Antibody substitutions against a predicted bacterial nucleotidyltransferase

This site on a predicted bacterial nucleotidyltransferase posed a mixed chemical problem: hydrophobic side chains lay among acids and amides, so an antibody Fv had to cover nonpolar surface while satisfying polar neighbors. Every structure and effect on binding described here was computed, not measured.

Target sequence: MNHGLSEKTVEEIKGIFREHAEIDQAILYGSRAKGSYDAGSDIDIALVGNSLSLKDLLQIRIEIESLNLPYTVDLVLYHNIQSQDLIDHMNRVGRVIYDRDSRVK

Starting Fv: VH: QVQLEQSGAEVKKPGSSVKVSCKASGPNFDRYFISWVRQAPGQGLEWMGRIFPMFGTTNYAQKFQGRVTFTADKSTATSYMELRSLKSEDTAVYYCARVDVESDEPGMDVWGLGTTVTVSS VL: DIVMTQSPLSLPVIPGEPASISCRSSQSLVARNGNNFLDWYLQKPGQSPQLLIYLASNRASGVPDRFSGSGSGTDFTLTISRVEAEDVGVYYCLQSIQIPALTFGGGTKLEIK

This is the structural model for those sequences.
Amino acid sequence: MNHGLSEKTVEEIKGIFREHAEIDQAILYGSRAKGSYDAGSDIDIALVGNSLSLKDLLQIRIEIESLNLPYTVDLVLYHNIQSQDLIDHMNRVGRVIYDRDSRVK
Amino acid sequence: QVQLEQSGAEVKKPGSSVKVSCKASGPNFDRYFISWVRQAPGQGLEWMGRIFPMFGTTNYAQKFQGRVTFTADKSTATSYMELRSLKSEDTAVYYCARVDVESDEPGMDVWGLGTTVTVSS
Amino acid sequence: DIVMTQSPLSLPVIPGEPASISCRSSQSLVARNGNNFLDWYLQKPGQSPQLLIYLASNRASGVPDRFSGSGSGTDFTLTISRVEAEDVGVYYCLQSIQIPALTFGGGTKLEIK
């Protein structure tokens, strides 16, 4: 299913994630993962990585904001999610947009 | 409490394939990475790769890329490792191990008992 | 791939005495946030490996406090303050900073004299 983001946008975001070895995967969820988005929809991303801290999350958010994207990027830490409904949502419709591979530039 | 139950020992001929299963007991199977690690007789541990069953995403160590396939069946809480084109140097004990992605304690904290695969003519 | 070098290969000890195992990596294991992606595992005779230490210095649940990990960057040490008979086995370090290229050290066999 199409998430409505340009290839360039996805690659810019992934470029930031590659600089953080503590990120194992990034999961797109919410309306863009379901295909029910509009042009102004948020980009909802959950970061998987056991050693990620809130400080890491805030730093990554700052770096993404410096890209000046025409979207709001909402980041959460996967291991901090307490809502079973959100976990079930990600299981049903989540899409892995980044999977760490240290051999890829 | 999670336990990983692996399938039984296998004896295979060179050139054939083997498929080892790893069944998780307990909840939330799709919230683990399942790693596969092997150990040849008298040798150390060798990481083969991992699968995230929630999405079926896989990462394979370069040595095994193209010869190994990991799969997972969420309905039975079972992960599989298939190794093709077997050679005598693939004789080893094959372990599955979980990394709980909901924990702040990284690492392979639960291991199966291992599956002995013997490749001989 | 990152090469993990353990020393010694074999470590005979007397129960009650300390033991120390070295692990060195060919590249830094420090992530951008300061974490060292180095774990220690113990494989007792006839058993599956078990996690002892994660992120260089943190004991896994249920691991006795006589086990401790230290080091940073490329040099890491596992210390057992007072060796017990149940500690015999092979100790492995593992780097996990490079997915999908996780690599174990060659192992250190701890034996009772």

Numbering is sequential along each chain. Antibody residues are marked heavy or light, and all others belong to the target. Initially, the heavy chain covered strand residues Asp24, Gln25, Ile27, Val48 and Val96 and reached helical Gln84, Ile87 and Asn91. The light chain met loops around Glu22 and Arg100.

The first mutant, heavy R31Q with light F37S, was predicted to hold the target far more weakly than the start. Heavy Arg31 (CDR-H1) had hydrogen-bonded to Gln84 and lain against Ile87, while light Phe37 (CDR-L1) had rested on Glu22. Shortening both may have removed that support, but no reliable pose emerged to show it.

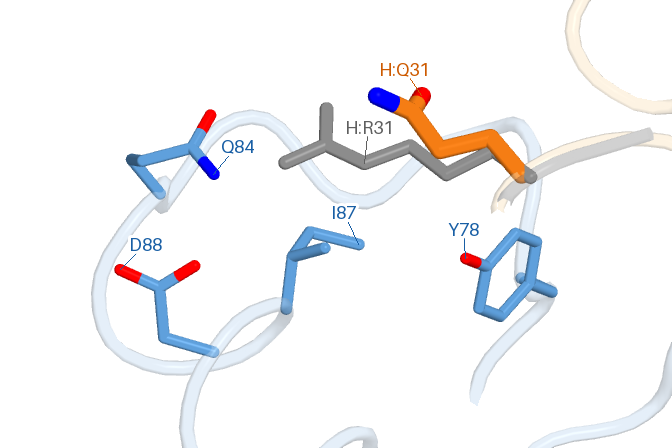
Heavy R31Q laid onto the earlier pose near target Tyr78, Gln84, Ile87 and Asp88, with the old side chain gray, the new one orange and target residues blue. These views use one predicted model apiece and draw its polar contacts as dashes; the description keeps to bonds found in a majority of the models.

For heavy T57N/P106S, the computed binding outlook was positive, and it became the running best. In CDR-H2, heavy Asn57 kept the threonine's hydrogen bond to Gln25 but gave up packing on Val96. In CDR-H3, heavy Ser106 lay against Asn50 as proline had, and elsewhere heavy Met54 gained contact with Tyr78. A more flexible loop may have helped, though neither substitution was tested alone.

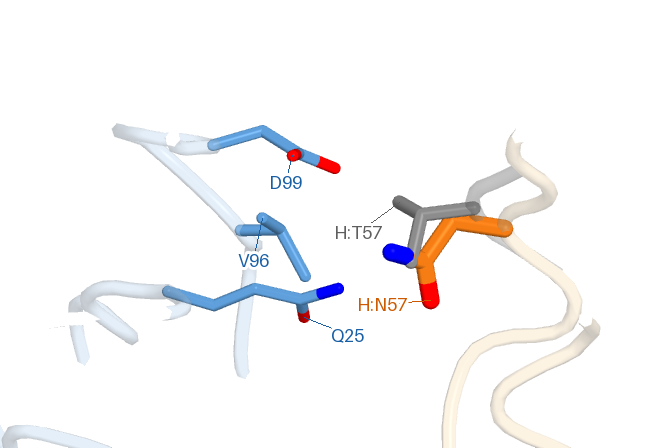
Heavy T57N with target Gln25, Val96 and Asp99.

Heavy F52V with light L55F pushed predicted binding downward and was dropped. Heavy Phe52 (CDR-H2) had grazed Gln25 and Ile27; valine grazed only Gln25. Light Phe55 (CDR-L2) added Asn50 to the leucine's contact with Ser51. Despite new contacts with Asp99 and Asp101, hydrogen bonds from heavy Asn57 to Gln25 and heavy Lys74 to Asn91 disappeared, suggesting a less favorable seating.

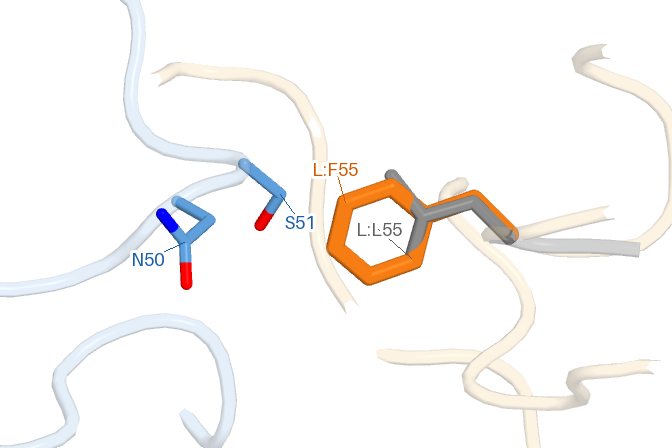
Light L55F with target Asn50 and Ser51.

With heavy F55Y/D104Y, the target was expected to be held far more weakly. Heavy Phe55 (CDR-H2) had covered Ile27, Gly94 and Val96, while heavy Asp104 (CDR-H3) had only brushed Asn50. That nonpolar patch might accommodate a hydroxyl poorly, but without a dependable pose either tyrosine could have been responsible.

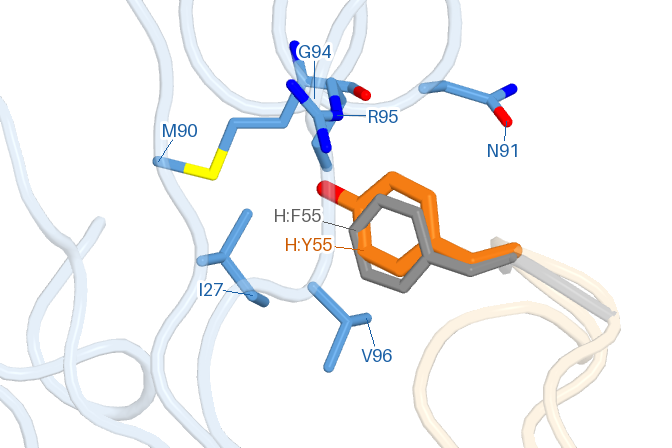
Heavy F55Y laid onto the earlier pose near target Ile27, Met90, Asn91, Gly94, Arg95 and Val96.

The modelled outlook for heavy F55W with light F37S was strongly negative, and the complex could not be placed with confidence. Tryptophan may have been the wrong shape for the Ile27 patch. Serine also removed a ring that had lightly touched Ala21, Glu22, Ser51 and Arg100.

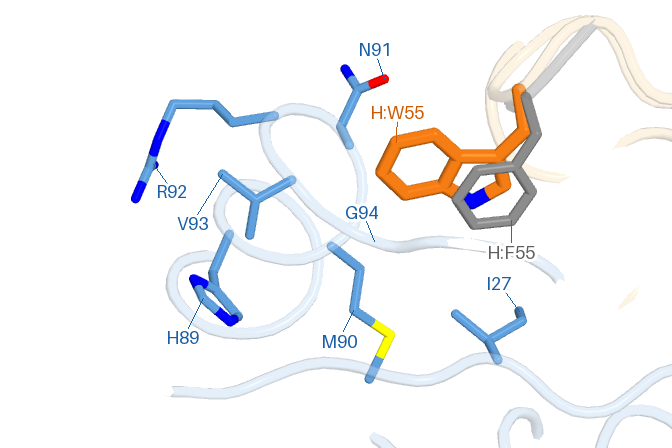
Heavy F55W laid onto the earlier pose near target Ile27 and the stretch from His89 to Gly94.

Light N33S/P100A drove predicted binding sharply downward, leaving no trustworthy pose. Light Asn33 (CDR-L1) had hydrogen-bonded to Glu22 and Asp56, and light Pro100 (CDR-L3) had sat against Asp101. Serine probably could not bridge both acids, and alanine may have loosened its loop.

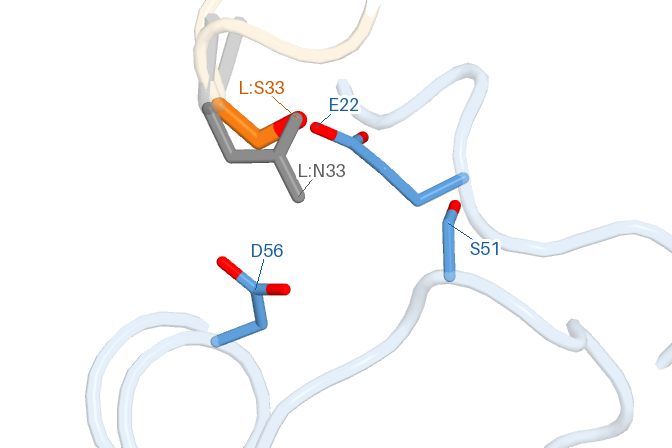
Light N33S laid onto the earlier pose near target Glu22, Ser51 and Asp56.

Adopting heavy R50Y with light F37M was predicted to weaken the hold greatly. Heavy Arg50 (CDR-H2) had formed a salt bridge with Asp24, which neutral tyrosine could not reproduce. Methionine replaced the lightly engaged ring near Glu22. The pose was uncertain, so lost charge pairing was only a plausible cause.

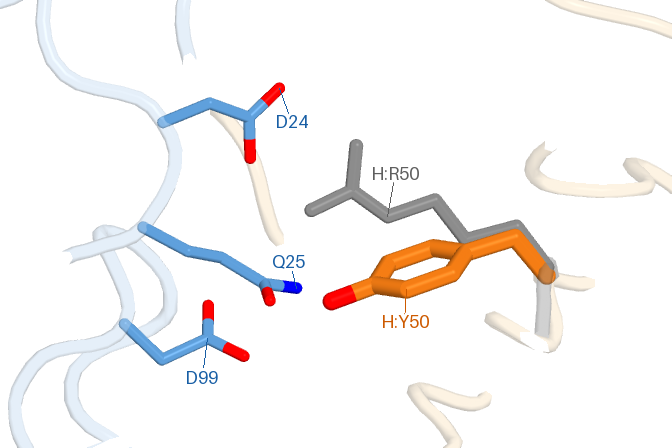
Heavy R50Y laid onto the earlier pose near target Asp24, Gln25 and Asp99.

Heavy D30Y/D104N had a positive predicted outlook and was carried forward as the running best. In CDR-H1, heavy Tyr30 packed against Asn91 where aspartate had made a hydrogen bond. Heavy Asn104 still only skimmed Asn50, and contacts from heavy Met54 to Tyr78 and heavy Gln62 to Arg103 lapsed. Removing two negative charges may have suited this acid-rich surface, as may the ring's broad face.

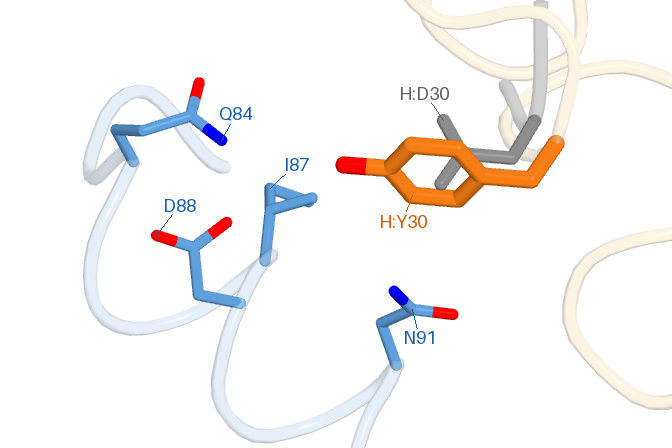
Heavy D30Y with target Gln84, Ile87, Asp88 and Asn91.

Heavy R31V/R50Y sent computed binding steeply downward, with no credible pose. Heavy Arg31 had engaged Gln84 and Ile87, and heavy Arg50 had by then paired with both Asp24 and Asp99. Neither replacement offered arginine's reach or charge, which likely mattered.

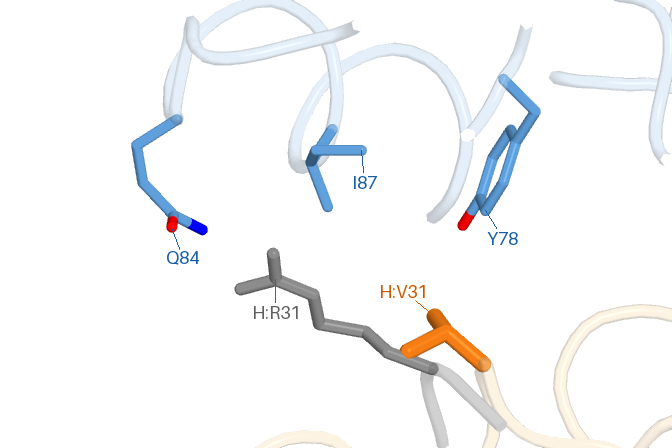
Heavy R31V laid onto the earlier pose near target Tyr78, Gln84 and Ile87.

Under heavy Y30M/E102D, the modelled hold became far weaker. Heavy Met30 left Asn91 and only grazed Tyr78. In CDR-H3, heavy Asp102 lost the longer glutamate's packing on Tyr78 and merely brushed Asn50 and His79. Heavy Arg31 switched from Gln84 and Ile87 to Tyr78, apparently a poor exchange, and light Arg32 lost its hydrogen bond to His20.

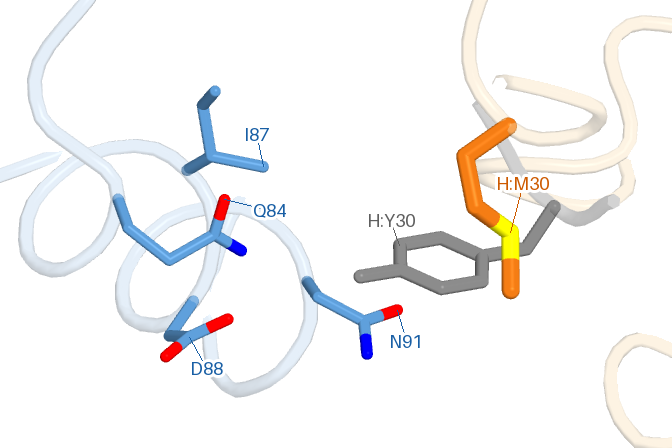
Heavy Y30M with target Gln84, Ile87, Asp88 and Asn91.

The predicted outlook for heavy F55W/S103T was strongly negative. Heavy Trp55 still covered Ile27, Gly94 and Val96, and heavy Thr103 (CDR-H3) kept the serine's backbone hydrogen bond to Asn50. Only the bond from heavy Arg31 to Gln84 was lost. Added bulk may have shifted the fit, but the contacts did not fully explain so large a drop.

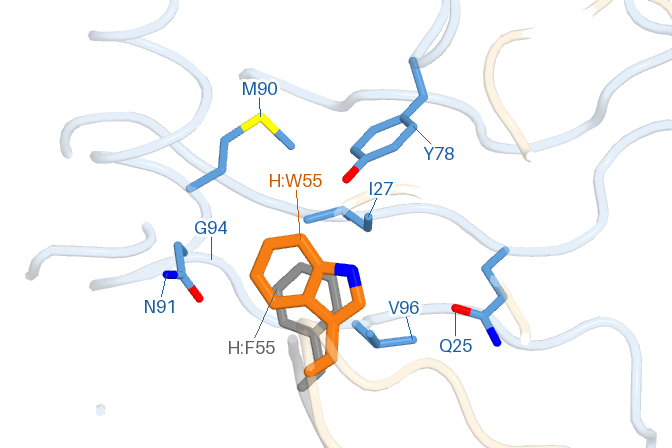
Heavy F55W with target Gln25, Ile27, Tyr78, Met90, Asn91, Gly94 and Val96.

Heavy F55I/N104D lowered predicted binding greatly. Heavy Ile55 reached Ile27 and Val96 but missed Gly94, where a flat ring could presumably lie close to the backbone. Heavy Asp104 restored a negative charge while still hardly meeting Asn50. Heavy Glu102 left Tyr78, and gains by heavy Phe33 on Val48 and heavy Met54 on Tyr78 evidently did not compensate.

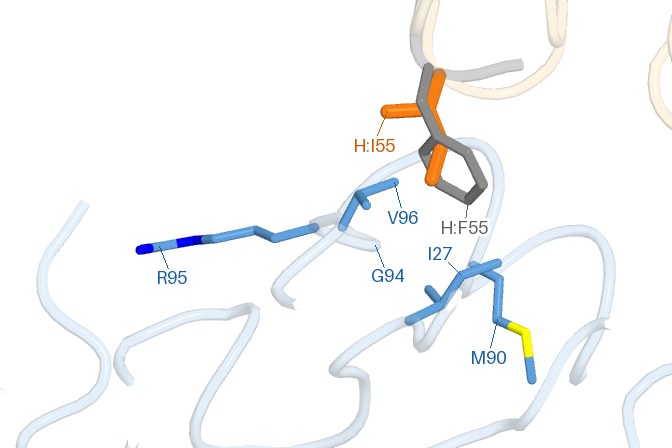
Heavy F55I with target Ile27, Met90, Gly94, Arg95 and Val96.

With heavy S106P and light R32S, the expected hold was far weaker. The restored proline still met Asn50. In CDR-L1, light Ser32 traded arginine's salt bridge to Glu63 and contacts with His20 for a hydrogen bond to Glu22. Heavy Tyr30 and heavy Arg31 also lost their helical contacts, suggesting that the disturbance spread across the interface.

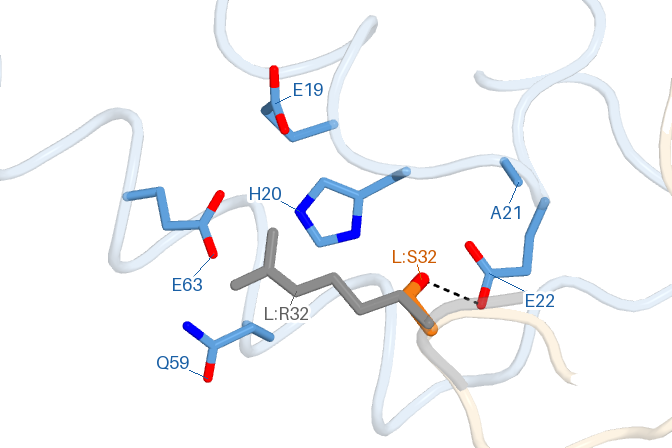
Light R32S with target Glu19, His20, Ala21, Glu22, Gln59 and Glu63.

For heavy F33L with light A31S, the computed outlook was positive, making it the running best. Heavy Leu33 (CDR-H1) only grazed Gln25, surrendering the ring's packing there and on Asp24. Light Ser31 (CDR-L1) hydrogen-bonded to Glu22, which alanine had scarcely touched. Light Asn35 also bonded to Glu22, and light Phe37 settled against Ala21. These gains plausibly outweighed the lost packing, which extended to His20 and Asp56.

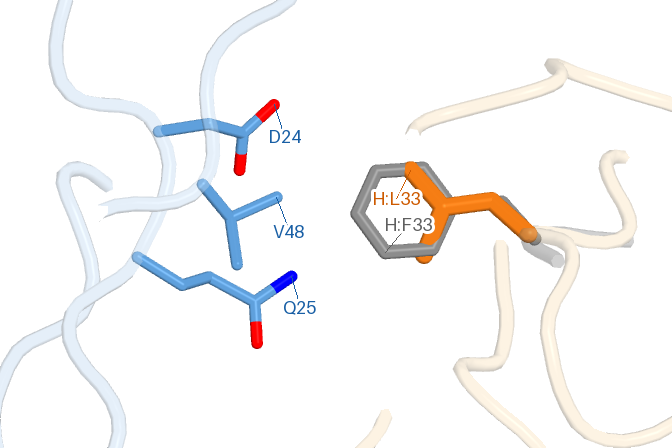
Heavy F33L with target Asp24, Gln25 and Val48.

Heavy T58R with light N33D pushed modelled binding far downward and gave no secure pose. Heavy Thr58 (CDR-H2) had made only glancing contact with Val104, leaving arginine's effect unclear. Light Asn33 had hydrogen-bonded to Glu22 and Asp56, so aspartate probably introduced repulsion where a donor had been.

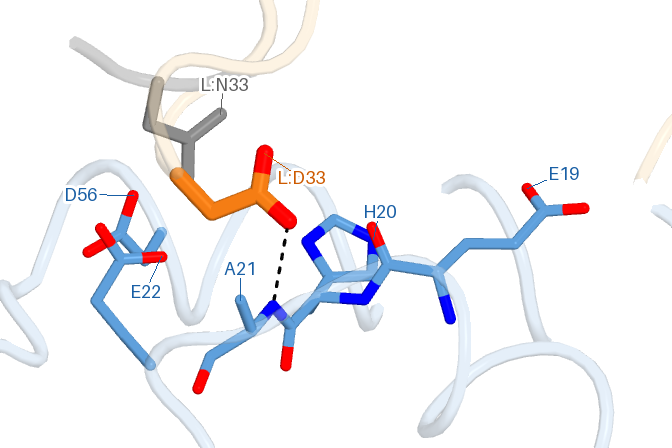
Light N33D with target Glu19, His20, Ala21, Glu22 and Asp56.

Were heavy R50I/M54S adopted, the predicted hold would be far weaker. Isoleucine could not maintain the salt bridge to Asp24, and serine was probably too short to replace heavy Met54 (CDR-H2) against Met90 and Asn91. No convincing pose was found.

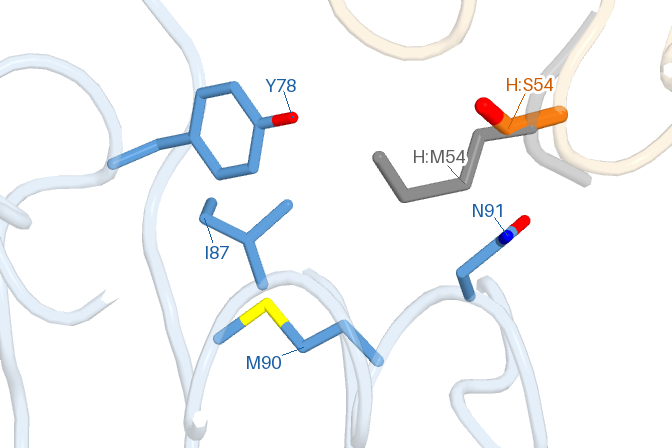
Heavy M54S laid onto the earlier pose near target Tyr78, Ile87, Met90 and Asn91.

The overall best carried heavy D30Y/F33L/T57N/D104N/P106S and light A31S. It was predicted to bind far better than the start, with a confidently modelled interface.

Final Fv: VH: QVQLEQSGAEVKKPGSSVKVSCKASGPNFYRYLISWVRQAPGQGLEWMGRIFPMFGNTNYAQKFQGRVTFTADKSTATSYMELRSLKSEDTAVYYCARVDVESNESGMDVWGLGTTVTVSS VL: DIVMTQSPLSLPVIPGEPASISCRSSQSLVSRNGNNFLDWYLQKPGQSPQLLIYLASNRASGVPDRFSGSGSGTDFTLTISRVEAEDVGVYYCLQSIQIPALTFGGGTKLEIK

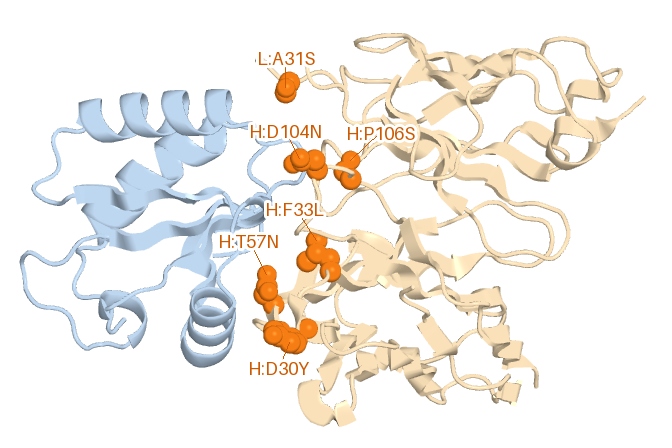
The final complex, with the target pale blue, the binder pale orange and side chains differing from the start shown as orange spheres.

Because substitutions came in pairs, what this target wanted at each position remained an inference. The predictions favored positive charge facing its acids, with heavy Arg50 at Asp24 and light Arg32 at Glu63, and neutral donors around Glu22 from light Ser31, Asn33 and Asn35. They favored phenylalanine at heavy 55 over Ile27, Gly94 and Val96, and at light 37 beside Ala21. Along the helical edge, they favored long or broad side chains: heavy Arg31 at Gln84 and Ile87, heavy Tyr30 at Asn91, and heavy Met54 at Met90. CDR-H3 supplied backbone hydrogen bonds to Asn50 and packing on Tyr78, with the best design also bonding neutral heavy Asn104 to His79. The changes to avoid, by these predictions, were removing those arginines, adding negative charge near the acids, shortening the side chains that reached the helices, and exchanging either phenylalanine, even for another hydrophobic residue.